User: A tryptophan flanked by lysines marks this site on the bacterial protein MutT. How does my 93-residue minibinder meet it?

Target: MTTSTKRDRFKLSLSIFLFLIKGRKIVVLKRGNTGWLDGFYSVPAGALDGNETLSEAVCREAKEEVAVSVNPKDVKLVHTMHCLTEGSEWIGAFFVTKKWKGKPKLNEPEKHEEVKWNSIDSLPEDMIPYVKQALESYSNGIAYSEYGWKE

Starting binder: MKRLERETEDGYIIAVILYRDGNTPVAELTLREKDDEEPVLYYAQDIKFDVEEEIRELADEVVNAIKEYAPDDEELAEELADDVRKLVEKFLQ

The two are predicted to dock like this:
Amino acid sequence: MTTSTKRDRFKLSLSIFLFLIKGRKIVVLKRGNTGWLDGFYSVPAGALDGNETLSEAVCREAKEEVAVSVNPKDVKLVHTMHCLTEGSEWIGAFFVTKKWKGKPKLNEPEKHEEVKWNSIDSLPEDMIPYVKQALESYSNGIAYSEYGWKE
Amino acid sequence: MKRLERETEDGYIIAVILYRDGNTPVAELTLREKDDEEPVLYYAQDIKFDVEEEIRELADEVVNAIKEYAPDDEELAEELADDVRKLVEKFLQ
């Protein structure tokens, strides 16, 4: 009887992404040696590890990947994306910050080939499509979108 | 655009830049090493809803930056915070 209150619910993973913004520029990272979308640009990002808030996770990834310190109170969730990529269903949570310490630099050379500032107005053609969609959505004040689903 | 810049004893450059993004005033605070255009600290805020509180927040960020990166320059912190308040007030006129 009491066991019927705990259901086997559909579960999906969540990845967090950070738009680290200075004026009209954003930090991008070129993927390498990951086996997936190598050579494409993304932003600081990673999977949620559990036992952390989303804002804590995104700040952890910023420190790990580009060596900047961001306070969780200084990130703002600006876009949520329901993604279906290569059969995997997942949620992307995209945050922005305009406050950090440190100089963005390559800090995980085993996973990335390059870290650089890039103009928001001239994104690379080889940027990961759903990251580009999320940044465009943020720029247009759109809080939610879907990627990789057929209509 | 208005700019206020000071050099610390240890060779940091702290700057506050005011500009408009459309109709919205924006304040940008940076701290950098003298020979490096890339800041070691970046902060930006809009000034739009509660101007007095937003000026105080900006001044607090200036003081905090000096306390962390140039702790022996306490007089600079108070002086720059006052200069920032005046700059923002003039910019909004």

Model: All structures and binding effects here are computed, not measured. The binder's fourth strand pairs with the target, backbone to backbone: Val40 with target Gly102, Tyr42 with target Trp100, and Ala44 with target Lys98. Acidic binder residues form salt bridges with surrounding target lysines.

User: Is Asp36Glu/Glu38Lys/Leu41Asp/Tyr42Gln worth synthesizing for tighter binding?

Model: No, it is predicted to bind far worse, with no reliable placement. Binder Glu38 had bridged to target Lys22, which a lysine would probably repel. Positions 41 and 42 also give up greasy surfaces that rested against target Lys101 and Trp100.

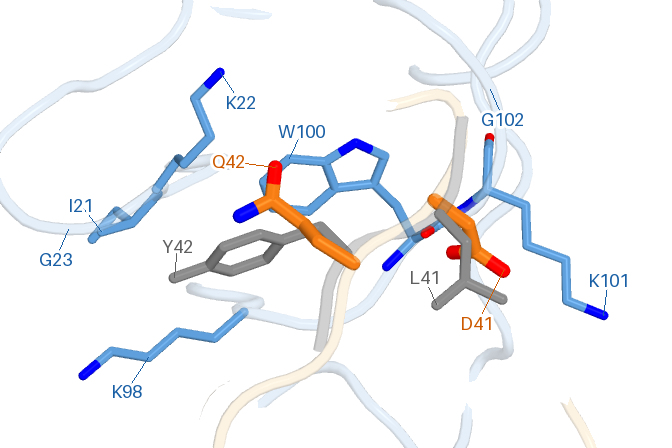
Tyr42Gln and Leu41Asp overlaid on the earlier pose near target Trp100 and Lys101, with old side chains gray, new ones orange and target residues blue. Only one of the repeated predictions is pictured each time, with dashes for its possible hydrogen bonds; the text goes by what most predictions agree on, which may be fewer bonds.

User: Does Glu9Asp/Glu38Asp/Tyr42Val/Asp72Asn enhance binding?

Model: No, predicted binding is greatly diminished. Val42 keeps the backbone pairing but loses the ring's contacts with target Lys22 and Lys98. The shorter Asp38 no longer bonds to target Lys22 or Trp117. Both may lack reach, while positions 9 and 72 make no lasting contact.

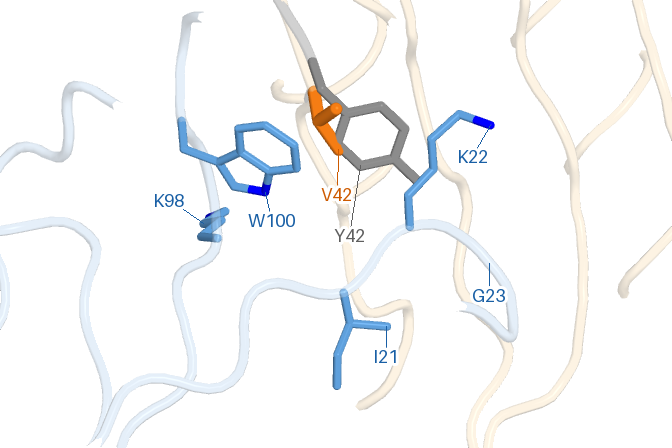
Tyr42Val beside target Lys22, Lys98 and Trp100.

User: What is the net effect of Tyr42Phe/Glu61Asp?

Model: A predicted gain, making this the working design. Phe42 drops the hydrogen bond to target Gly23 but still lies against target Lys22, Lys98 and Trp100, suggesting the ring matters more than the hydroxyl. Asp61, on the first helix, keeps the salt bridge to target Lys99, and binder Tyr43 gains contact with target Trp100 and Lys101. Neither substitution can be credited alone.

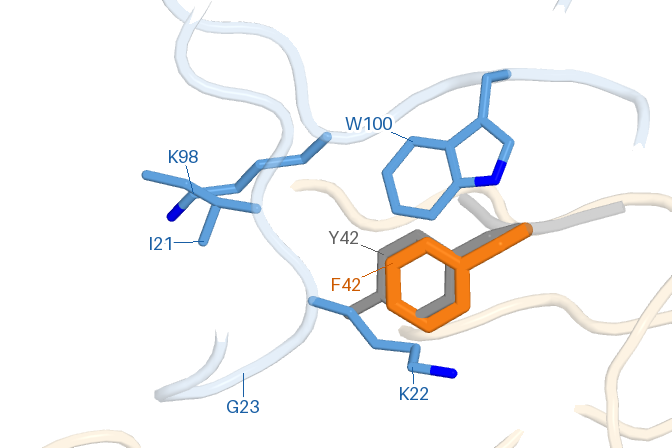
Tyr42Phe beside target Lys22, Gly23 and Trp100.

User: Does Glu38Met/Phe42Tyr hurt binding?

Model: Yes, in the prediction it does. Met38 still touches target Lys103 but loses glutamate's hydrogen bond to target Trp117, along with a charge suited to this basic patch. That seems the likelier cause, since Tyr42 keeps the same contacts.

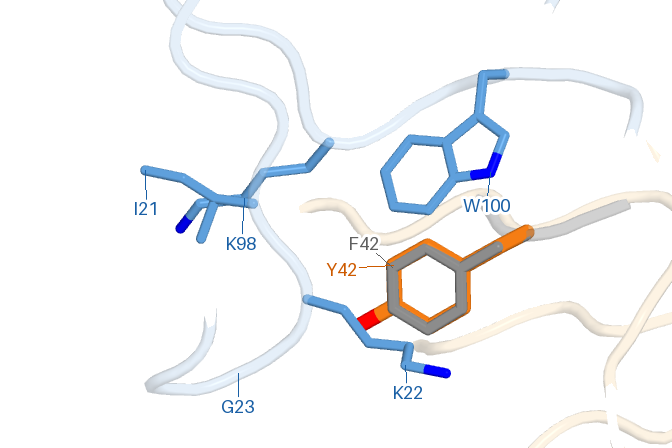
Phe42Tyr beside target Lys22, Lys98 and Trp100.

User: Does Phe42Met/Ala44Leu weaken or strengthen the grip?

Model: It sharply weakens the modelled grip. Met42 loses touch with target Lys98, which Leu44 now contacts, and binder Glu38 loses its bond to target Trp117. A flexible chain may replace a flat ring poorly, and leucine may crowd the paired strands.

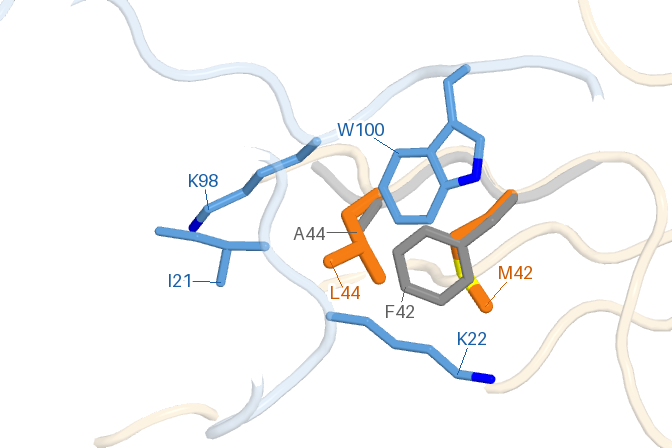
Phe42Met and Ala44Leu near target Lys98 and Trp100.

User: Would Pro39Gly/Val40Ile/Asp46Val/Tyr69Trp be worth making?

Model: No, its predicted binding is far worse, and it finds no dependable pose. Binder positions 39, 46 and 69 only grazed the target, so lost contacts explain little. Glycine may loosen the loop leading into position 40's pairing with target Gly102.

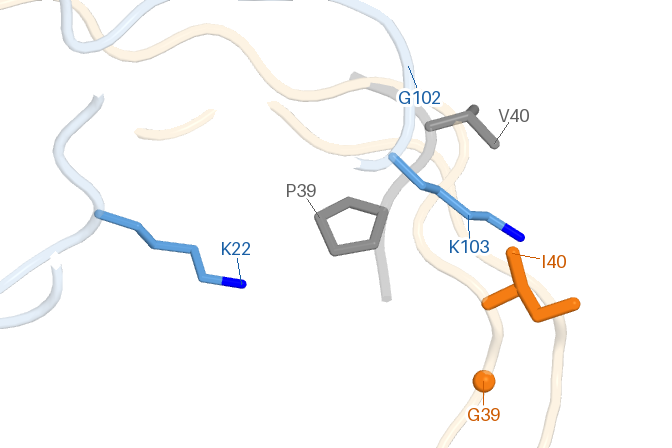
Val40Ile and Pro39Gly overlaid on the earlier pose near target Gly102 and Lys103.

User: Is binding enhanced by Pro39Ala/Phe42Tyr/Gln45Asp/Glu68Lys?

Model: No, it falls steeply in the prediction, leaving the pose uncertain. Glu68, on the binder's first helix, had a salt bridge with target Lys101, and reversing its charge plausibly brings repulsion. Losing the rigid proline could also contribute.

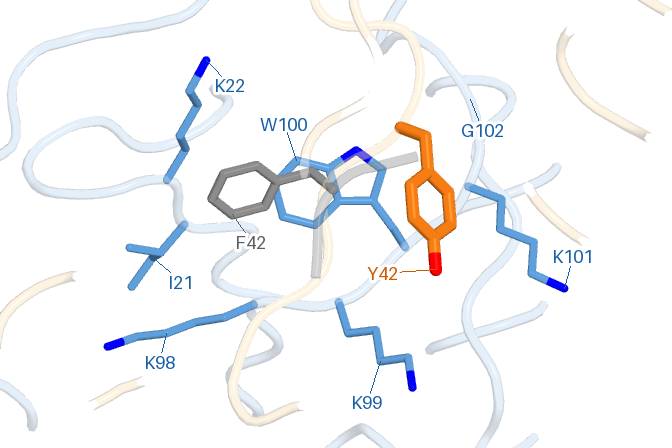
Phe42Tyr near target Lys22, Lys98 and Trp100.

User: What does Asp36Glu/Leu41Arg/Tyr43Leu/Glu68Gln do overall?

Model: It gives a large predicted loss, with no trustworthy pose. Arg41 puts a positive charge where leucine touched target Lys101, while Gln68 removes the negative charge paired with that lysine. Leu43 also sacrifices a ring that lay along target Lys99, Trp100 and Lys101. Any of these could matter.

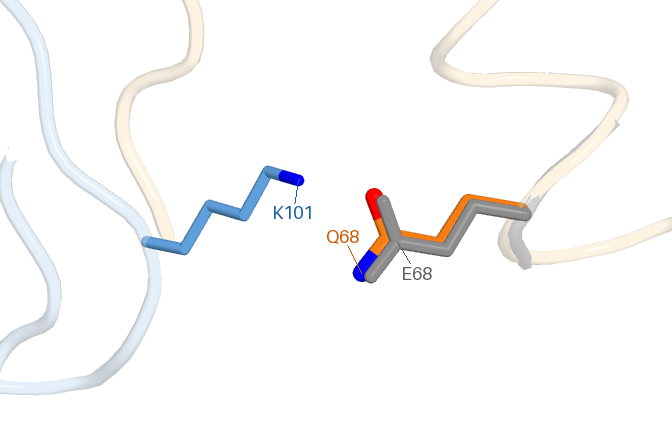
Glu68Gln overlaid on the earlier pose beside target Lys101.

User: Is Asp10Asn/Phe42Tyr/Gln45Glu/Lys48Glu harmful?

Model: No, predicted binding is essentially unchanged, so the working design stays. Glu45 turns a glancing contact with target Lys99 into a salt bridge, and Tyr42 hydrogen-bonds to target Gly23. However, binder Glu57 loses its own bridge to that lysine, and binder Tyr43 leaves target Lys101, so the changes may cancel.

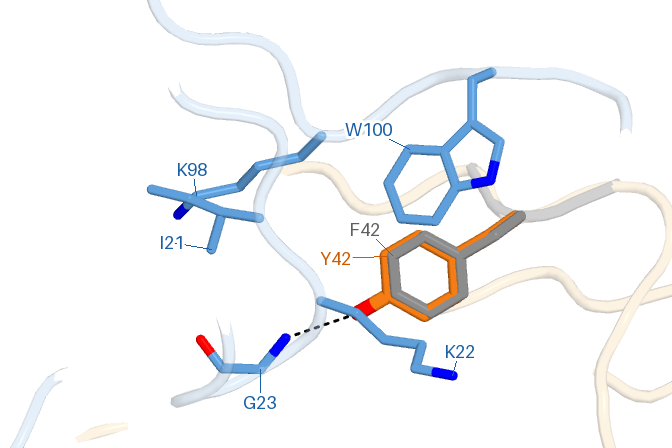
Phe42Tyr beside target Gly23, Lys98 and Trp100.

User: Does Glu33Met/Ala44Met loosen or tighten the hold?

Model: It loosens the computed hold considerably. Met44 keeps the backbone bond and adds side-chain contact with target Lys98, while Met33 loses a faint contact with target Lys103. These small shifts hardly explain the drop, though bulk at 44 or the lost negative charge might.

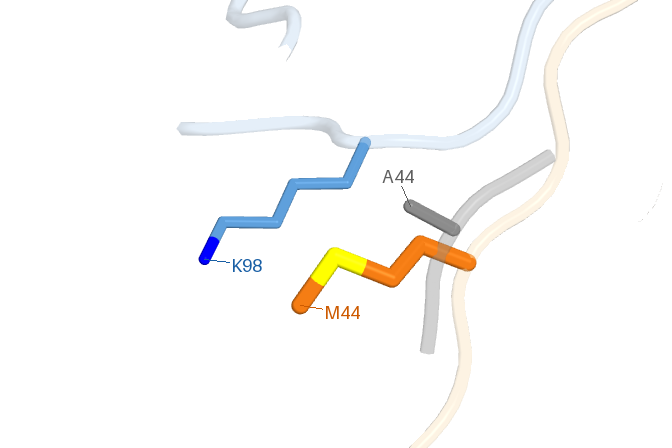
Ala44Met beside target Lys98.

User: Should I synthesize Asp36Ala/Glu38Leu/Pro39Met/Gln45Glu for tighter binding?

Model: No, it is expected to bind far worse and has no convincing placement. The binder's loop loses Asp36, which bridged to target Lys103, and Glu38, which bonded to target Trp117. Greasy replacements can supply neither interaction.

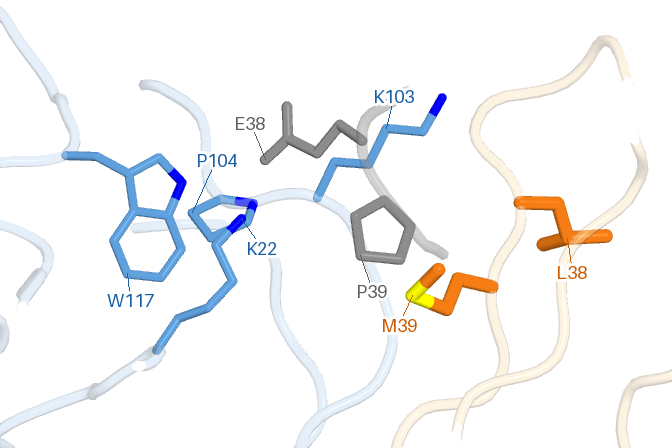
Glu38Leu and Pro39Met overlaid on the earlier pose near target Lys103 and Trp117.

User: Does Arg3Lys/Asp10Asn/Phe42Tyr/Asp50Asn improve binding?

Model: Yes, predicted binding is enhanced, and this candidate becomes the working design. The contacts do not show why: Tyr42 meets the same target residues as phenylalanine did, and the other three positions have no steady target partner.

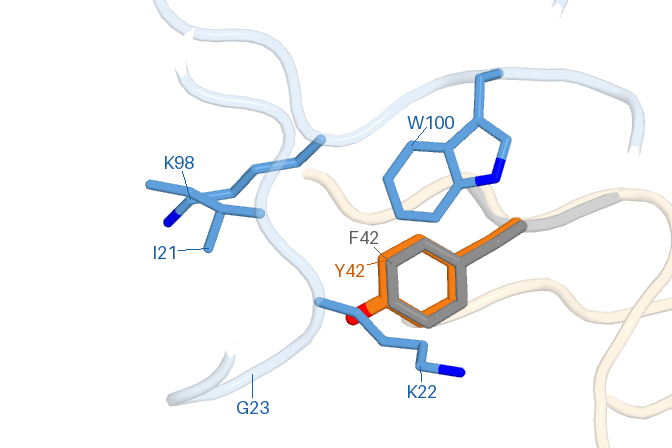
Phe42Tyr among target Lys22, Lys98 and Trp100.

User: What is the net result of Tyr43Phe/Ala44Val/Glu68Ser/Tyr69Phe?

Model: A large loss in predicted binding. Ser68 gives up the salt bridge to target Lys101, a plausible cause. Phe43 gains contact with that lysine and Val44 with target Lys98, yet the candidate suffers, as did the others that enlarge binder Ala44.

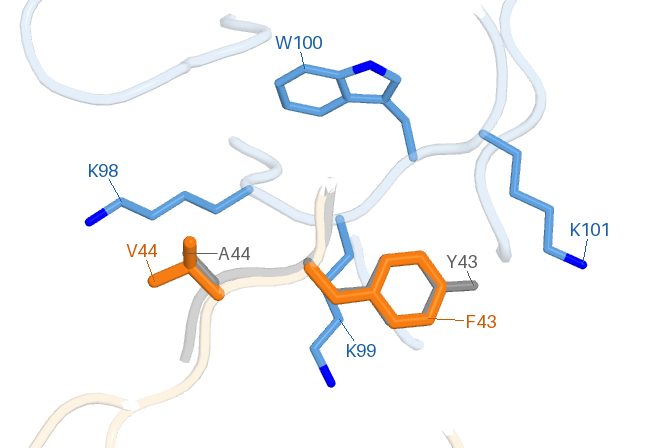
Tyr43Phe and Ala44Val along target Lys98 to Lys101.

User: Does Glu38Ala/Pro39Arg/Leu41Ile/Asp61Leu damage binding?

Model: Yes, severely in the prediction, with no settled pose. Leu61 cannot keep aspartate's salt bridge to target Lys99. Ala38 removes another acid, and Arg39 adds positive charge near target Lys22 and Lys103, so the charge match probably erodes.

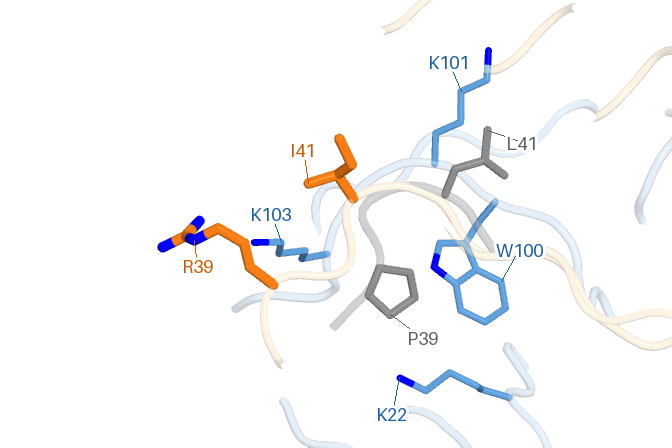
Leu41Ile and Pro39Arg overlaid on the earlier pose near target Lys22, Lys101 and Lys103.

User: Does Tyr42Phe/Gln45Glu/Phe49Asp/Pro71Glu weaken or strengthen the grip?

Model: It strengthens the predicted grip and becomes the working design. Phe42 preserves the ring contacts, Glu45 bridges to target Lys99, and binder Asp46 gains a bridge to target Lys98. Asp49 and Glu71 have no steady contacts, but their charge may suit this basic surface. Glu45 also appeared in a candidate with no predicted gain, so it cannot take sole credit.

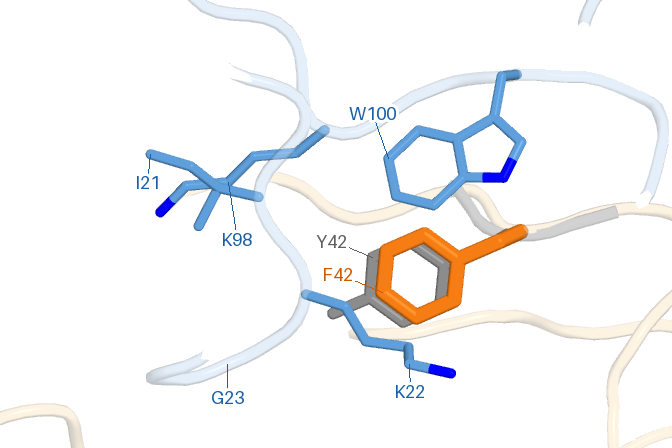
Tyr42Phe among target Lys22, Lys98 and Trp100.

User: Is Glu38Arg/Val40Ser worth synthesizing?

Model: No, it is predicted to bind worse. Arg38 loses the hydrogen bond to target Trp117 and sets a positive charge beside target Lys103. Ser40 keeps the backbone pairing with target Gly102, though serine favors strands less than valine does.

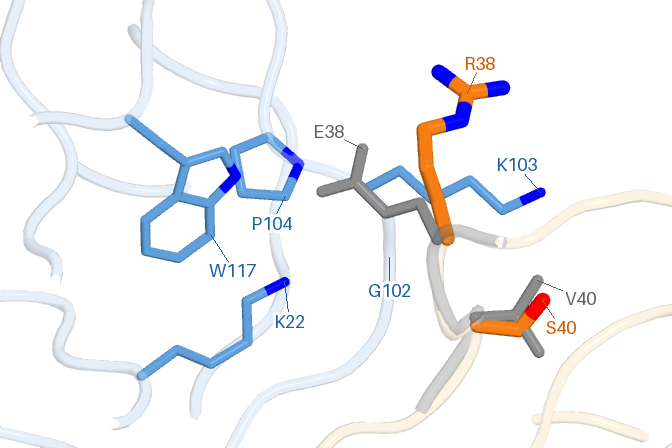
Val40Ser and Glu38Arg near target Gly102, Lys103 and Trp117.

User: Which design comes out best?

Model: The one carrying Arg3Lys/Asp10Asn/Tyr42Phe/Gln45Glu/Phe49Asp/Asp50Asn/Glu61Asp/Pro71Glu. It is predicted to bind far better than the start, with a confidently modelled interface.

Final binder: MKKLERETENGYIIAVILYRDGNTPVAELTLREKDDEEPVLFYAEDIKDNVEEEIRELADDVVNAIKEYAEDDEELAEELADDVRKLVEKFLQ

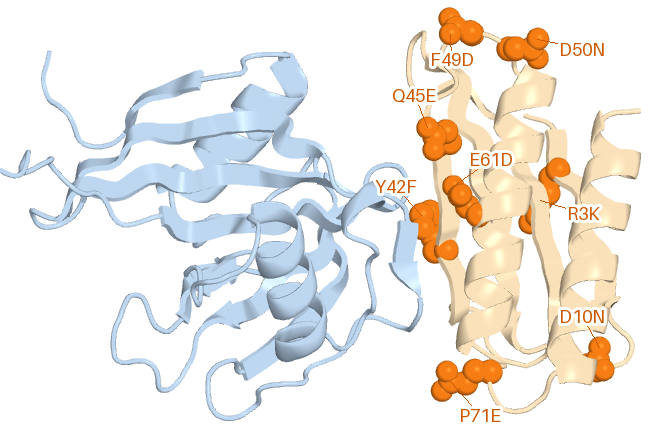
The final complex, with the target pale blue, the binder pale orange and side chains that differ from the start as orange spheres.

User: So what does this target want from a binder?

Model: The predictions favor a strand paired through binder positions 40, 42 and 44, with an aromatic ring at 42 against target Trp100, Lys22 and Lys98. Both phenylalanine and tyrosine appear there in improved candidates. Leu41 and Tyr43 add contact with the hydrocarbon stems of target Lys101 and Lys99.

Around that strand, they favor acids: binder 33, 36 and 38 near target Lys103, with Glu38 also reaching target Trp117; binder 45 and 61 at target Lys99; binder 46 at target Lys98; and binder 68 at target Lys101.

They disfavor losing the ring at binder 42, enlarging Ala44, replacing Pro39, Glu38 or Glu68, and placing positive charges against the target's lysines. Because every candidate combines substitutions, each of these preferences is an inference.